Designing a minibinder for a Mut7-C RNAse domain

The target is a Mut7-C RNAse domain-containing protein from a Nitrospirota bacterium, possibly just one domain of it. The site is largely helical, with contributions from loops and a strand, and faces helices 1 and 2 of a 70-residue minibinder.

Target sequence: MNRFIADTMLGRLSTWLRIIGYDTLYFKDIDDASLLRLAREEGRVILTRDTLLLKRREIEDYVFIKDNEPINQLKQVIAALSLKTGDNLFSRCTRCNEILISIEKKYIEDLVPEYVFQTNNTFTQCRICRRVYWKGTHFKRMEDRLKRLLDNPPYSPFSKGGMG

Starting binder: MKKKKITDEELEKLIEEFDRTVDFSIKEAKYIFKDIDNVSEEEYLEYLKEEFEEILKYYLKKLKELIENN

Backbone model:
């Protein structure tokens, strides 16, 4: 399964990749040398808009991101790497990149309003930030939006590691 | 239904729960639809309107139940 690290300009893209279930590192203040080292050490595909980063001899696996809009950036990465998008939706914390764990409803009663508690049966939680997730109306709207965007023809995909 | 008396404390608690739910829903919607997805203002406001209508229906039903059970 593909794992990613995004450059500092791609914070929203990294969040989208986490939403569709992909392990994606993002640090808003990482330098280029540290980014390249971490990508190599962990076998991560680099996501970047920085052409100077691409000139570094250490670079191996990457996707060069052309579009400014995060959803179009996501379409490019999905197409370039043939990513699956349906099986792991909302399986990963959008802030911490951690895999979400199932939590029994009784343990989250005080963490969400009564309306949310009473109208939903299954919940997950991030171990790090303790954020609670559930499949409410916002989940369905986001799922429908992803479906619509992925049904349109994508931009021409860039191949992994070969785009200059 | 027999008596229709609701205490000020019961009413205030229900109002507080409604207010908490609305605040929570706005924060969740902003995070998902503005911070992450950046949907159009029209789409964002449409979502909020639909969500507030469902929240209002839920709490009006709770109020009706409190009145009927007193």
């Amino acid at each position: 399964m593909n794992r990613f690290i995004a450059d500092t300009m791609l914070g929203r893209l990294s969040t989208w990749l986490r939403i569709i279930g992909y392990d994606t590192l993002y640090f808003k203040d990482i330098d280029d040398a540290s980014l390249l080292r971490l990508a190599r050490e962990e076998g991560r595909v680099i996501l970047t808009r920085d052409t100077l980063l691409l000139k570094r001899r250490e670079i191996e696996d990457y996707v060069f991101i052309k579009d400014n809009e995060p959803i179009n950036q996501l379409k490019q990465v999905i197409a370039a790497l043939s990513l699956k998008t349906g099986d792991n939706l909302f399986s990963r914390c959008t802030r911490c990149n951690e895999i979400l764990i199932s939590i029994e409803k009784k343990y989250i009663e005080d963490l969400v309003p009564e309306y949310v508690f009473q109208t939903n049966n299954t919940f997950t939680q991030c171990r790090i930030c303790r954020r609670v997730y559930w499949k409410g109306t916002h989940f369905k709207r986001m799922e429908d939006r992803l479906k619509r965007l992925l049904d349109n023809p994508p931009y021409s995909p860039f191949s992994k590691g070969g785009m200059g | 239904m027999k008596k229709k008396k609701i205490t000020d404390e019961e009413l205030e608690k229900l109002i507080e729960e409604f207010d908490r739910t609305v605040d929570f829903s706005i924060k969740e919607a902003k995070y998902i639809f503005k911070d992450i997805d950046n949907v159009s203002e029209e789409e964002y406001l449409e979502y909020l309107k639909e969500e507030f209508e469902e929240i209002l229906k839920y709490y009006l039903k709770k109020l009706k139940e409190l009145i009927e059970n007193n």

All structures and binding outcomes here are computer predictions, not measurements. Each candidate edits the current lead, the best binder so far, and is compared with it.

1. What does I32M/V39I do? In helix 1, I32 contacts target H138 and M142, while loop residue V39 meets target R145. The pair is predicted to improve binding and becomes the current lead. Those contacts persist, and M32 also reaches target F90. Fuller hydrophobic packing may explain the gain, though neither edit is tested alone.

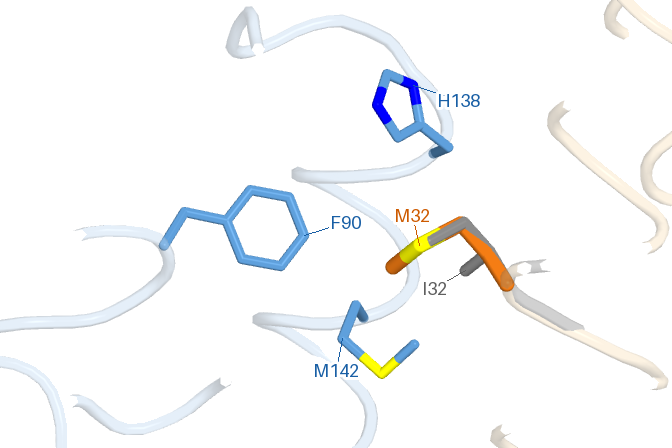
I32M, with the old side chain gray, the new one orange, and target F90, H138 and M142 blue. In every panel, a dashed line is a polar contact in that particular model; the text counts only contacts that most of the models share.

2. How does R20W/D35A fare in helix 1? R20 grazes target P113, and D35's backbone hydrogen-bonds to target R12. This is a far poorer predicted binder. W20 lies against target V112 and P113, but A35 lacks the bond and binder F33 leaves target H138 and R141, losses that may outweigh the added packing.

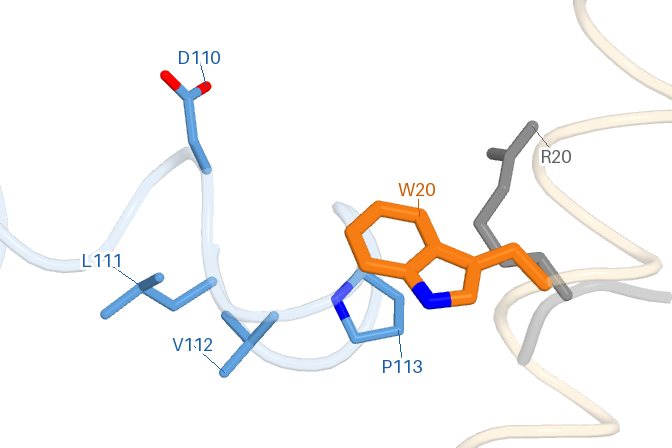
R20W beside target D110, L111, V112 and P113.

3. What about E51D/E54K in helix 2? E51 hydrogen-bonds to target T137, and E54 skims target Y115. The edits are predicted to impair binding. D51 keeps the bond and K54 stays peripheral, but binder Y47 loses its own bond to T137, suggesting an indirect cost.

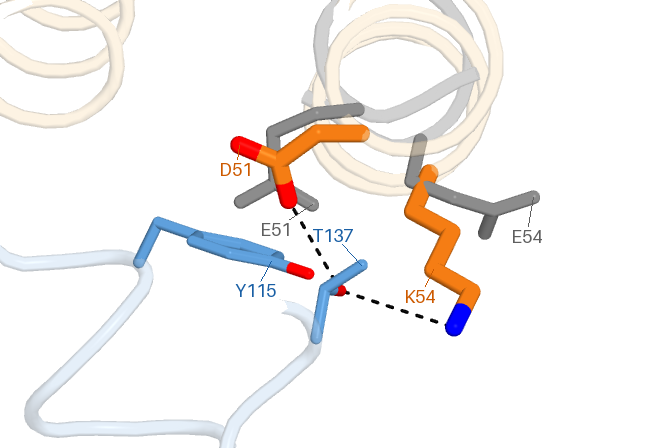
E51D/E54K with target Y115 and T137.

4. What follows from D35Q/I39K? D35's backbone bonds to target R12, and I39 rests against target R145. The pair is predicted to impair binding greatly. Q35 bonds to target T94 instead, K39 finds no stable partner, and binder M32 and F33 lose packing. Lysine may be unwelcome beside the positive R145.

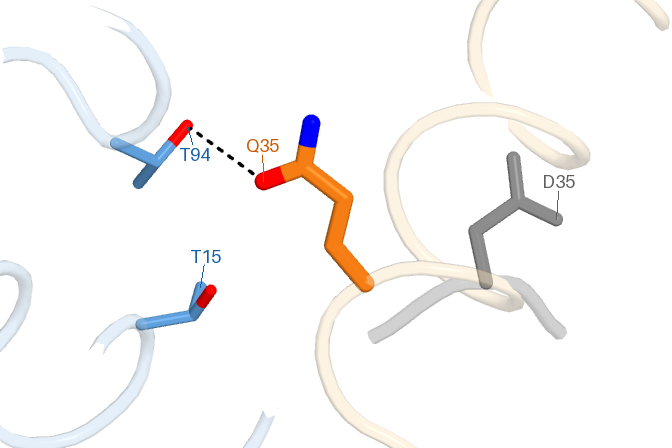
D35Q with target T15 and T94.

5. What happens with Y58Q/Y59N in helix 2? Both tyrosines contact target Y115, and Y58 also meets target Q118 and T119 and hydrogen-bonds to E114. The candidate is a much poorer predicted binder. It cannot be placed reliably, so its contacts are unknown. Small amides probably cannot replace the rings' broad surfaces.

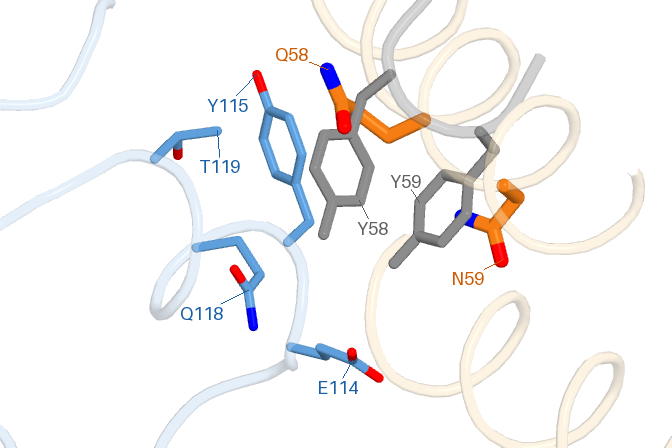
Y58Q/Y59N near target E114, Y115, Q118 and T119.

6. How does D35A/E50D compare? D35 has its backbone bond to target R12, while E50 in helix 2 pairs with target R141. These edits are predicted to impair binding severely. D50 retains the salt bridge, but the R12 bond and binder F33's contacts with target H138 and R141 disappear. The resemblance to candidate 2 points toward D35A without isolating it.

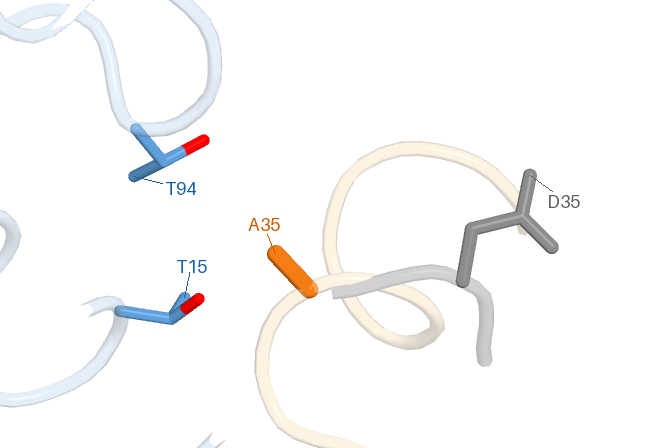
D35A near target T15 and T94, with the old binder overlaid on the new pose.

7. What does E28L/Y58M bring? E28 in helix 1 forms a salt bridge with target R131 and touches W134, while Y58 sits by target E114 and Y115. A far poorer predicted binder results, with no dependable pose. Removing a charge pair and an aromatic contact together may leave too little to orient the helices.

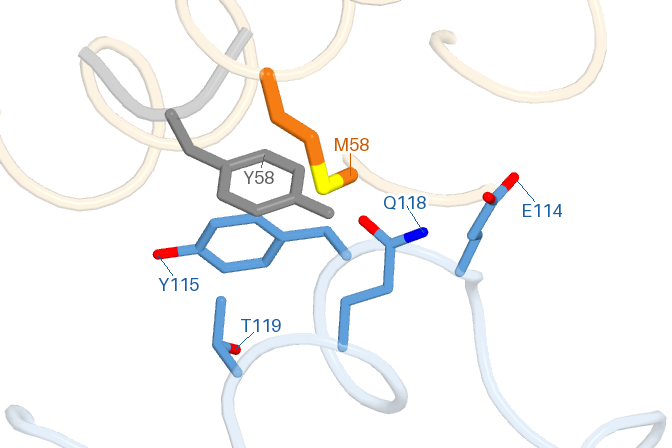
Y58M with target E114, Y115, Q118 and T119.

8. And K34A/E50K? The backbone of K34, in helix 1, bonds to target R12, and E50 pairs with target R141. The combination is predicted to impair binding sharply. A34 has no lasting contact, and K50 scarcely reaches R141. Reversing the charge plausibly turns attraction into repulsion.

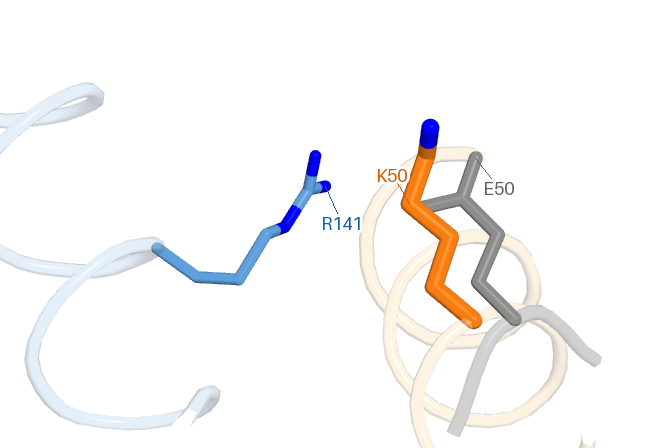
E50K beside target R141.

9. What comes of D37E/Y47F? D37 in helix 1 touches target W16 and pairs with R145, while Y47 in helix 2 hydrogen-bonds to target T137 and the H138 backbone. This is a much poorer predicted binder. E37 preserves its contacts, whereas F47 still meets target T137 and R141 but makes neither bond. The missing hydroxyl is the likelier cause.

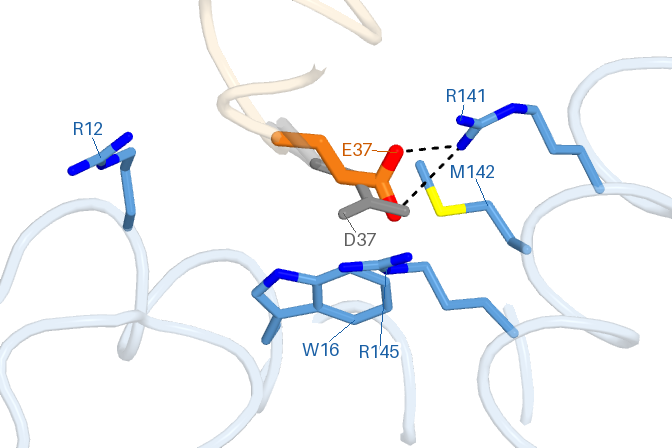
D37E among target R12, W16, R141, M142 and R145.

10. How does D37W/I55Y turn out? D37 forms its salt bridge with target R145, and I55 in helix 2 leans on target Y115. The edits are predicted to impair binding. Both rings keep those neighbors and W37 adds target M142, but the bridge goes and binder Y47 leaves target T137. Bulk seems not to repay the lost polar contacts.

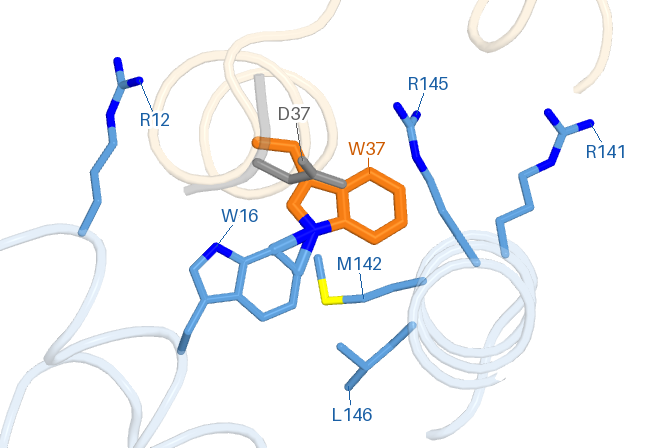
D37W with nearby target residues, including W16, M142 and R145.

11. What is the effect of T21A/Y31R in helix 1? T21 contacts target P113 and Y115, while Y31 hydrogen-bonds to target T94 and lies against R131. The pair is predicted to impair binding greatly. A21 hardly reaches its neighbors, and R31 loses the bond while placing positive charge beside R131. Either could be costly.

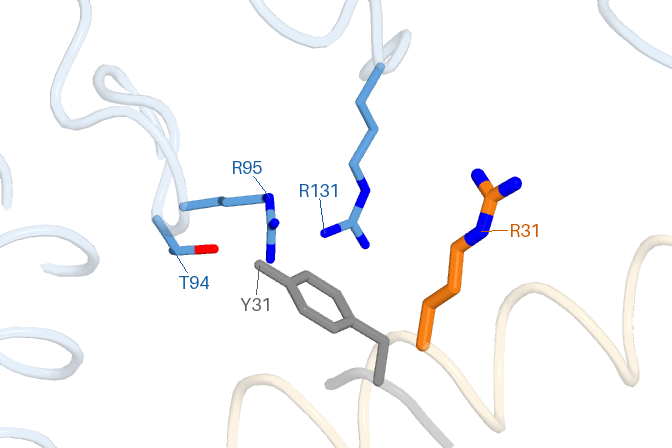
Y31R with target T94, R95 and R131.

12. Where does T21A/D35E land? T21 meets target P113 and Y115, and D35's backbone bonds to target R12. It is a far poorer predicted binder. Both replacements make only glancing contact, and binder I36 shifts from target T15 to M142. Keeping the negative charge is evidently not enough to preserve the local arrangement here.

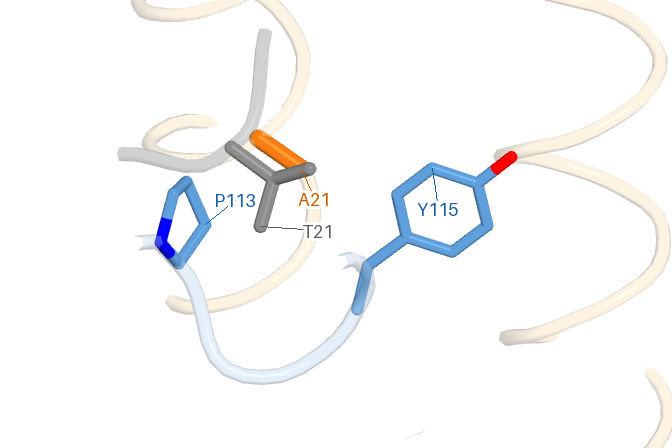
T21A beside target P113 and Y115.

13. What does R20D/E51Q change? R20 lightly brushes target P113, and E51 bonds to target T137. The candidate is a poorer predicted binder. Q51 keeps the bond with less packing, D20 has no steady partner, and binder F24 loses target V112. Several small losses may add up.

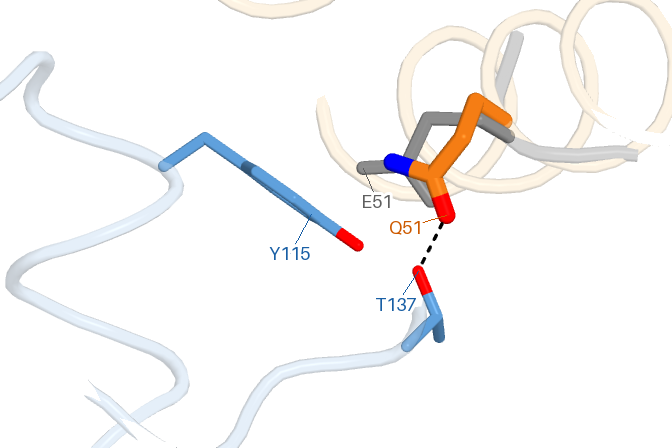
E51Q with target Y115 and T137.

14. How about E17F/F33L in helix 1? E17 sits near the like-charged target E114, and F33 covers target H138, R141 and M142. Predicted binding is essentially unchanged, so the current lead stays. F17 rests on E114, while L33 retains only M142. Relief of repulsion may offset the reduced packing.

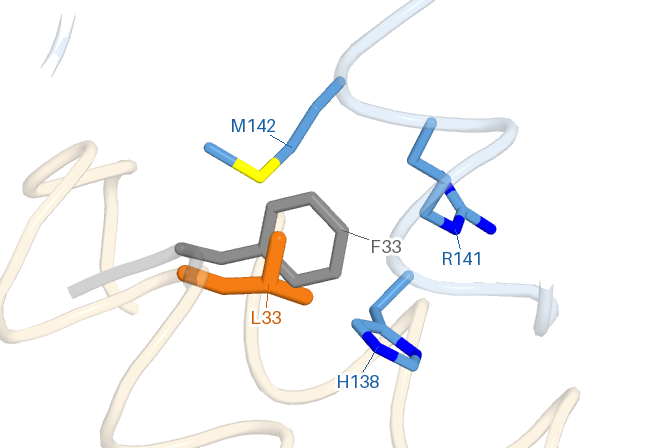
F33L with target H138, R141 and M142.

15. What results from M32A/I39L? M32 contacts target F90, H138 and M142, and I39 meets target R145. The edits are predicted to impair binding severely. A32 keeps only H138, and L39 switches to target R141. Alanine probably leaves the hydrophobic patch underfilled, though the loop edit may contribute.

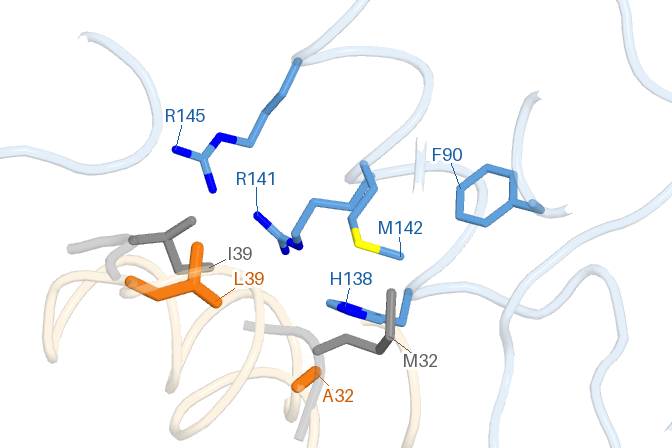
M32A/I39L among target F90, H138, R141, M142 and R145.

16. How does F24W/D37H perform? F24 in helix 1 touches target V112, P113, V116 and W134, and D37 pairs with target R145. This is a much poorer predicted binder. W24 loses V112, H37 trades the salt bridge for a hydrogen bond, and binder Y47 loses its bond to target T137. Both added bulk and lost charge may matter.

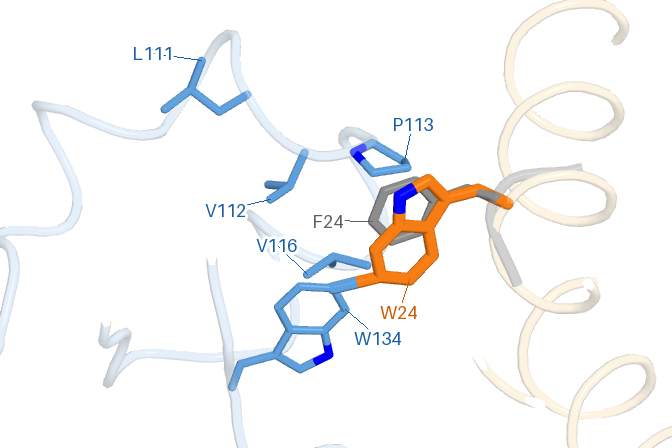
F24W among target L111, V112, P113, V116 and W134.

17. What happens with E17Q/F24V? E17 lies near the negative target E114, and F24 spans target V112, P113, V116 and W134. The pair is predicted to improve binding and becomes the current lead. Q17 contacts E114, V24 keeps P113 and W134, and binder R20 settles against target V112 and P113, bonding to the D110 backbone. Less repulsion, more room for R20, or both could be responsible.

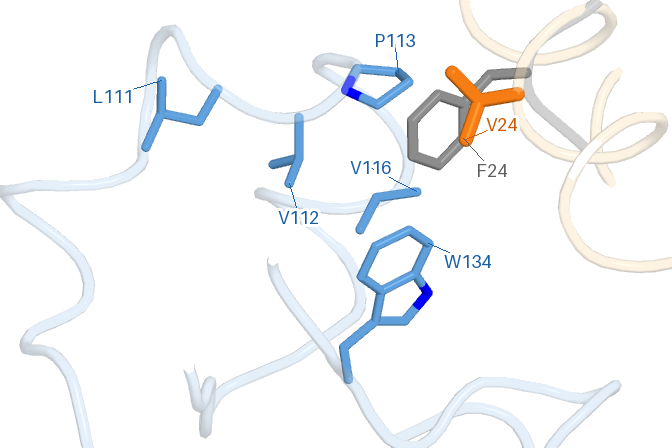
F24V among target L111, V112, P113, V116 and W134.

18. What does R20W/N38D do? R20 now bonds to the target backbone at D110 and V112, while loop residue N38 grazes target R12. Predicted binding stays about level, and the edits are not kept. W20 lies along target L111, V112 and P113, and D38 forms a salt bridge with R12, perhaps balancing the lost hydrogen bonds.

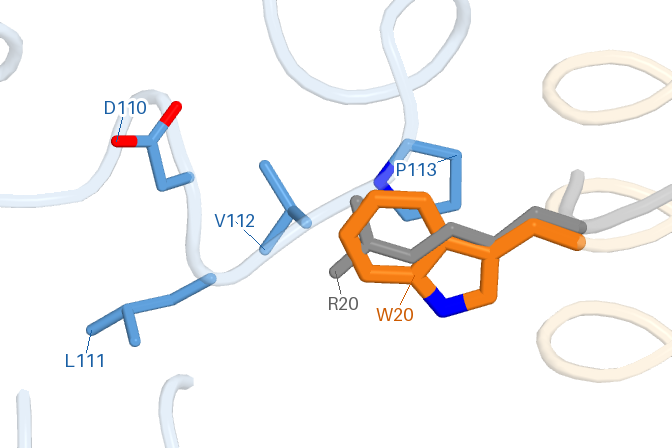
R20W with target D110, L111, V112 and P113.

The best design overall is candidate 17, carrying E17Q/F24V/I32M/V39I. It is a far better predicted binder than the start, with a confidently modelled interface.

Final binder: MKKKKITDEELEKLIEQFDRTVDVSIKEAKYMFKDIDNISEEEYLEYLKEEFEEILKYYLKKLKELIENN

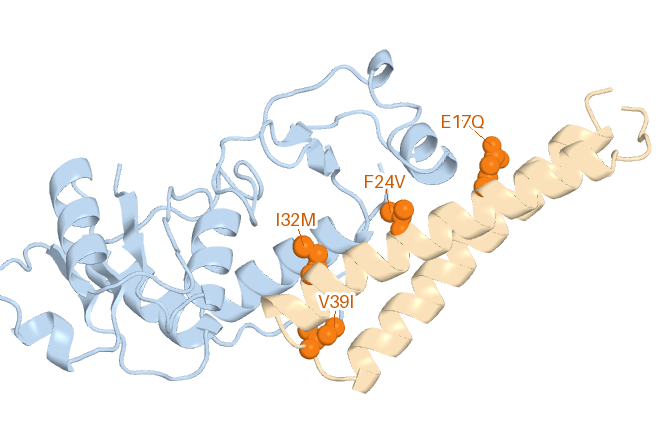
The final complex, with the target pale blue, the binder pale orange and side chains that differ from the start as orange spheres.

What does this target want from a binder? Because edits come in pairs, single-position preferences are inferences. Along helix 1 and the following loop, the predictions favor a long hydrophobic side chain at 32 for target F90 and M142, with isoleucine at 39 against target R145. They also favor a neutral residue at 17 together with a compact one at 24. Binder T21, F33 and I36 supply further packing.

On helix 2, the predictions favor tyrosines that both pack and hydrogen-bond: Y47 at target T137 and H138, and Y58 and Y59 at target E114 and Y115. Acidic residues suit the target's arginines, with binder E28, D37 and E50 meeting R131, R145 and R141 respectively. Binder D35 is worth keeping, since every candidate replacing it is a far poorer predicted binder, although a backbone bond does not explain that preference.

The predictions argue against positive charge at binder positions 31, 39 and 50, alanine at 21 or 32, and removing the rings or hydroxyls of the interface tyrosines.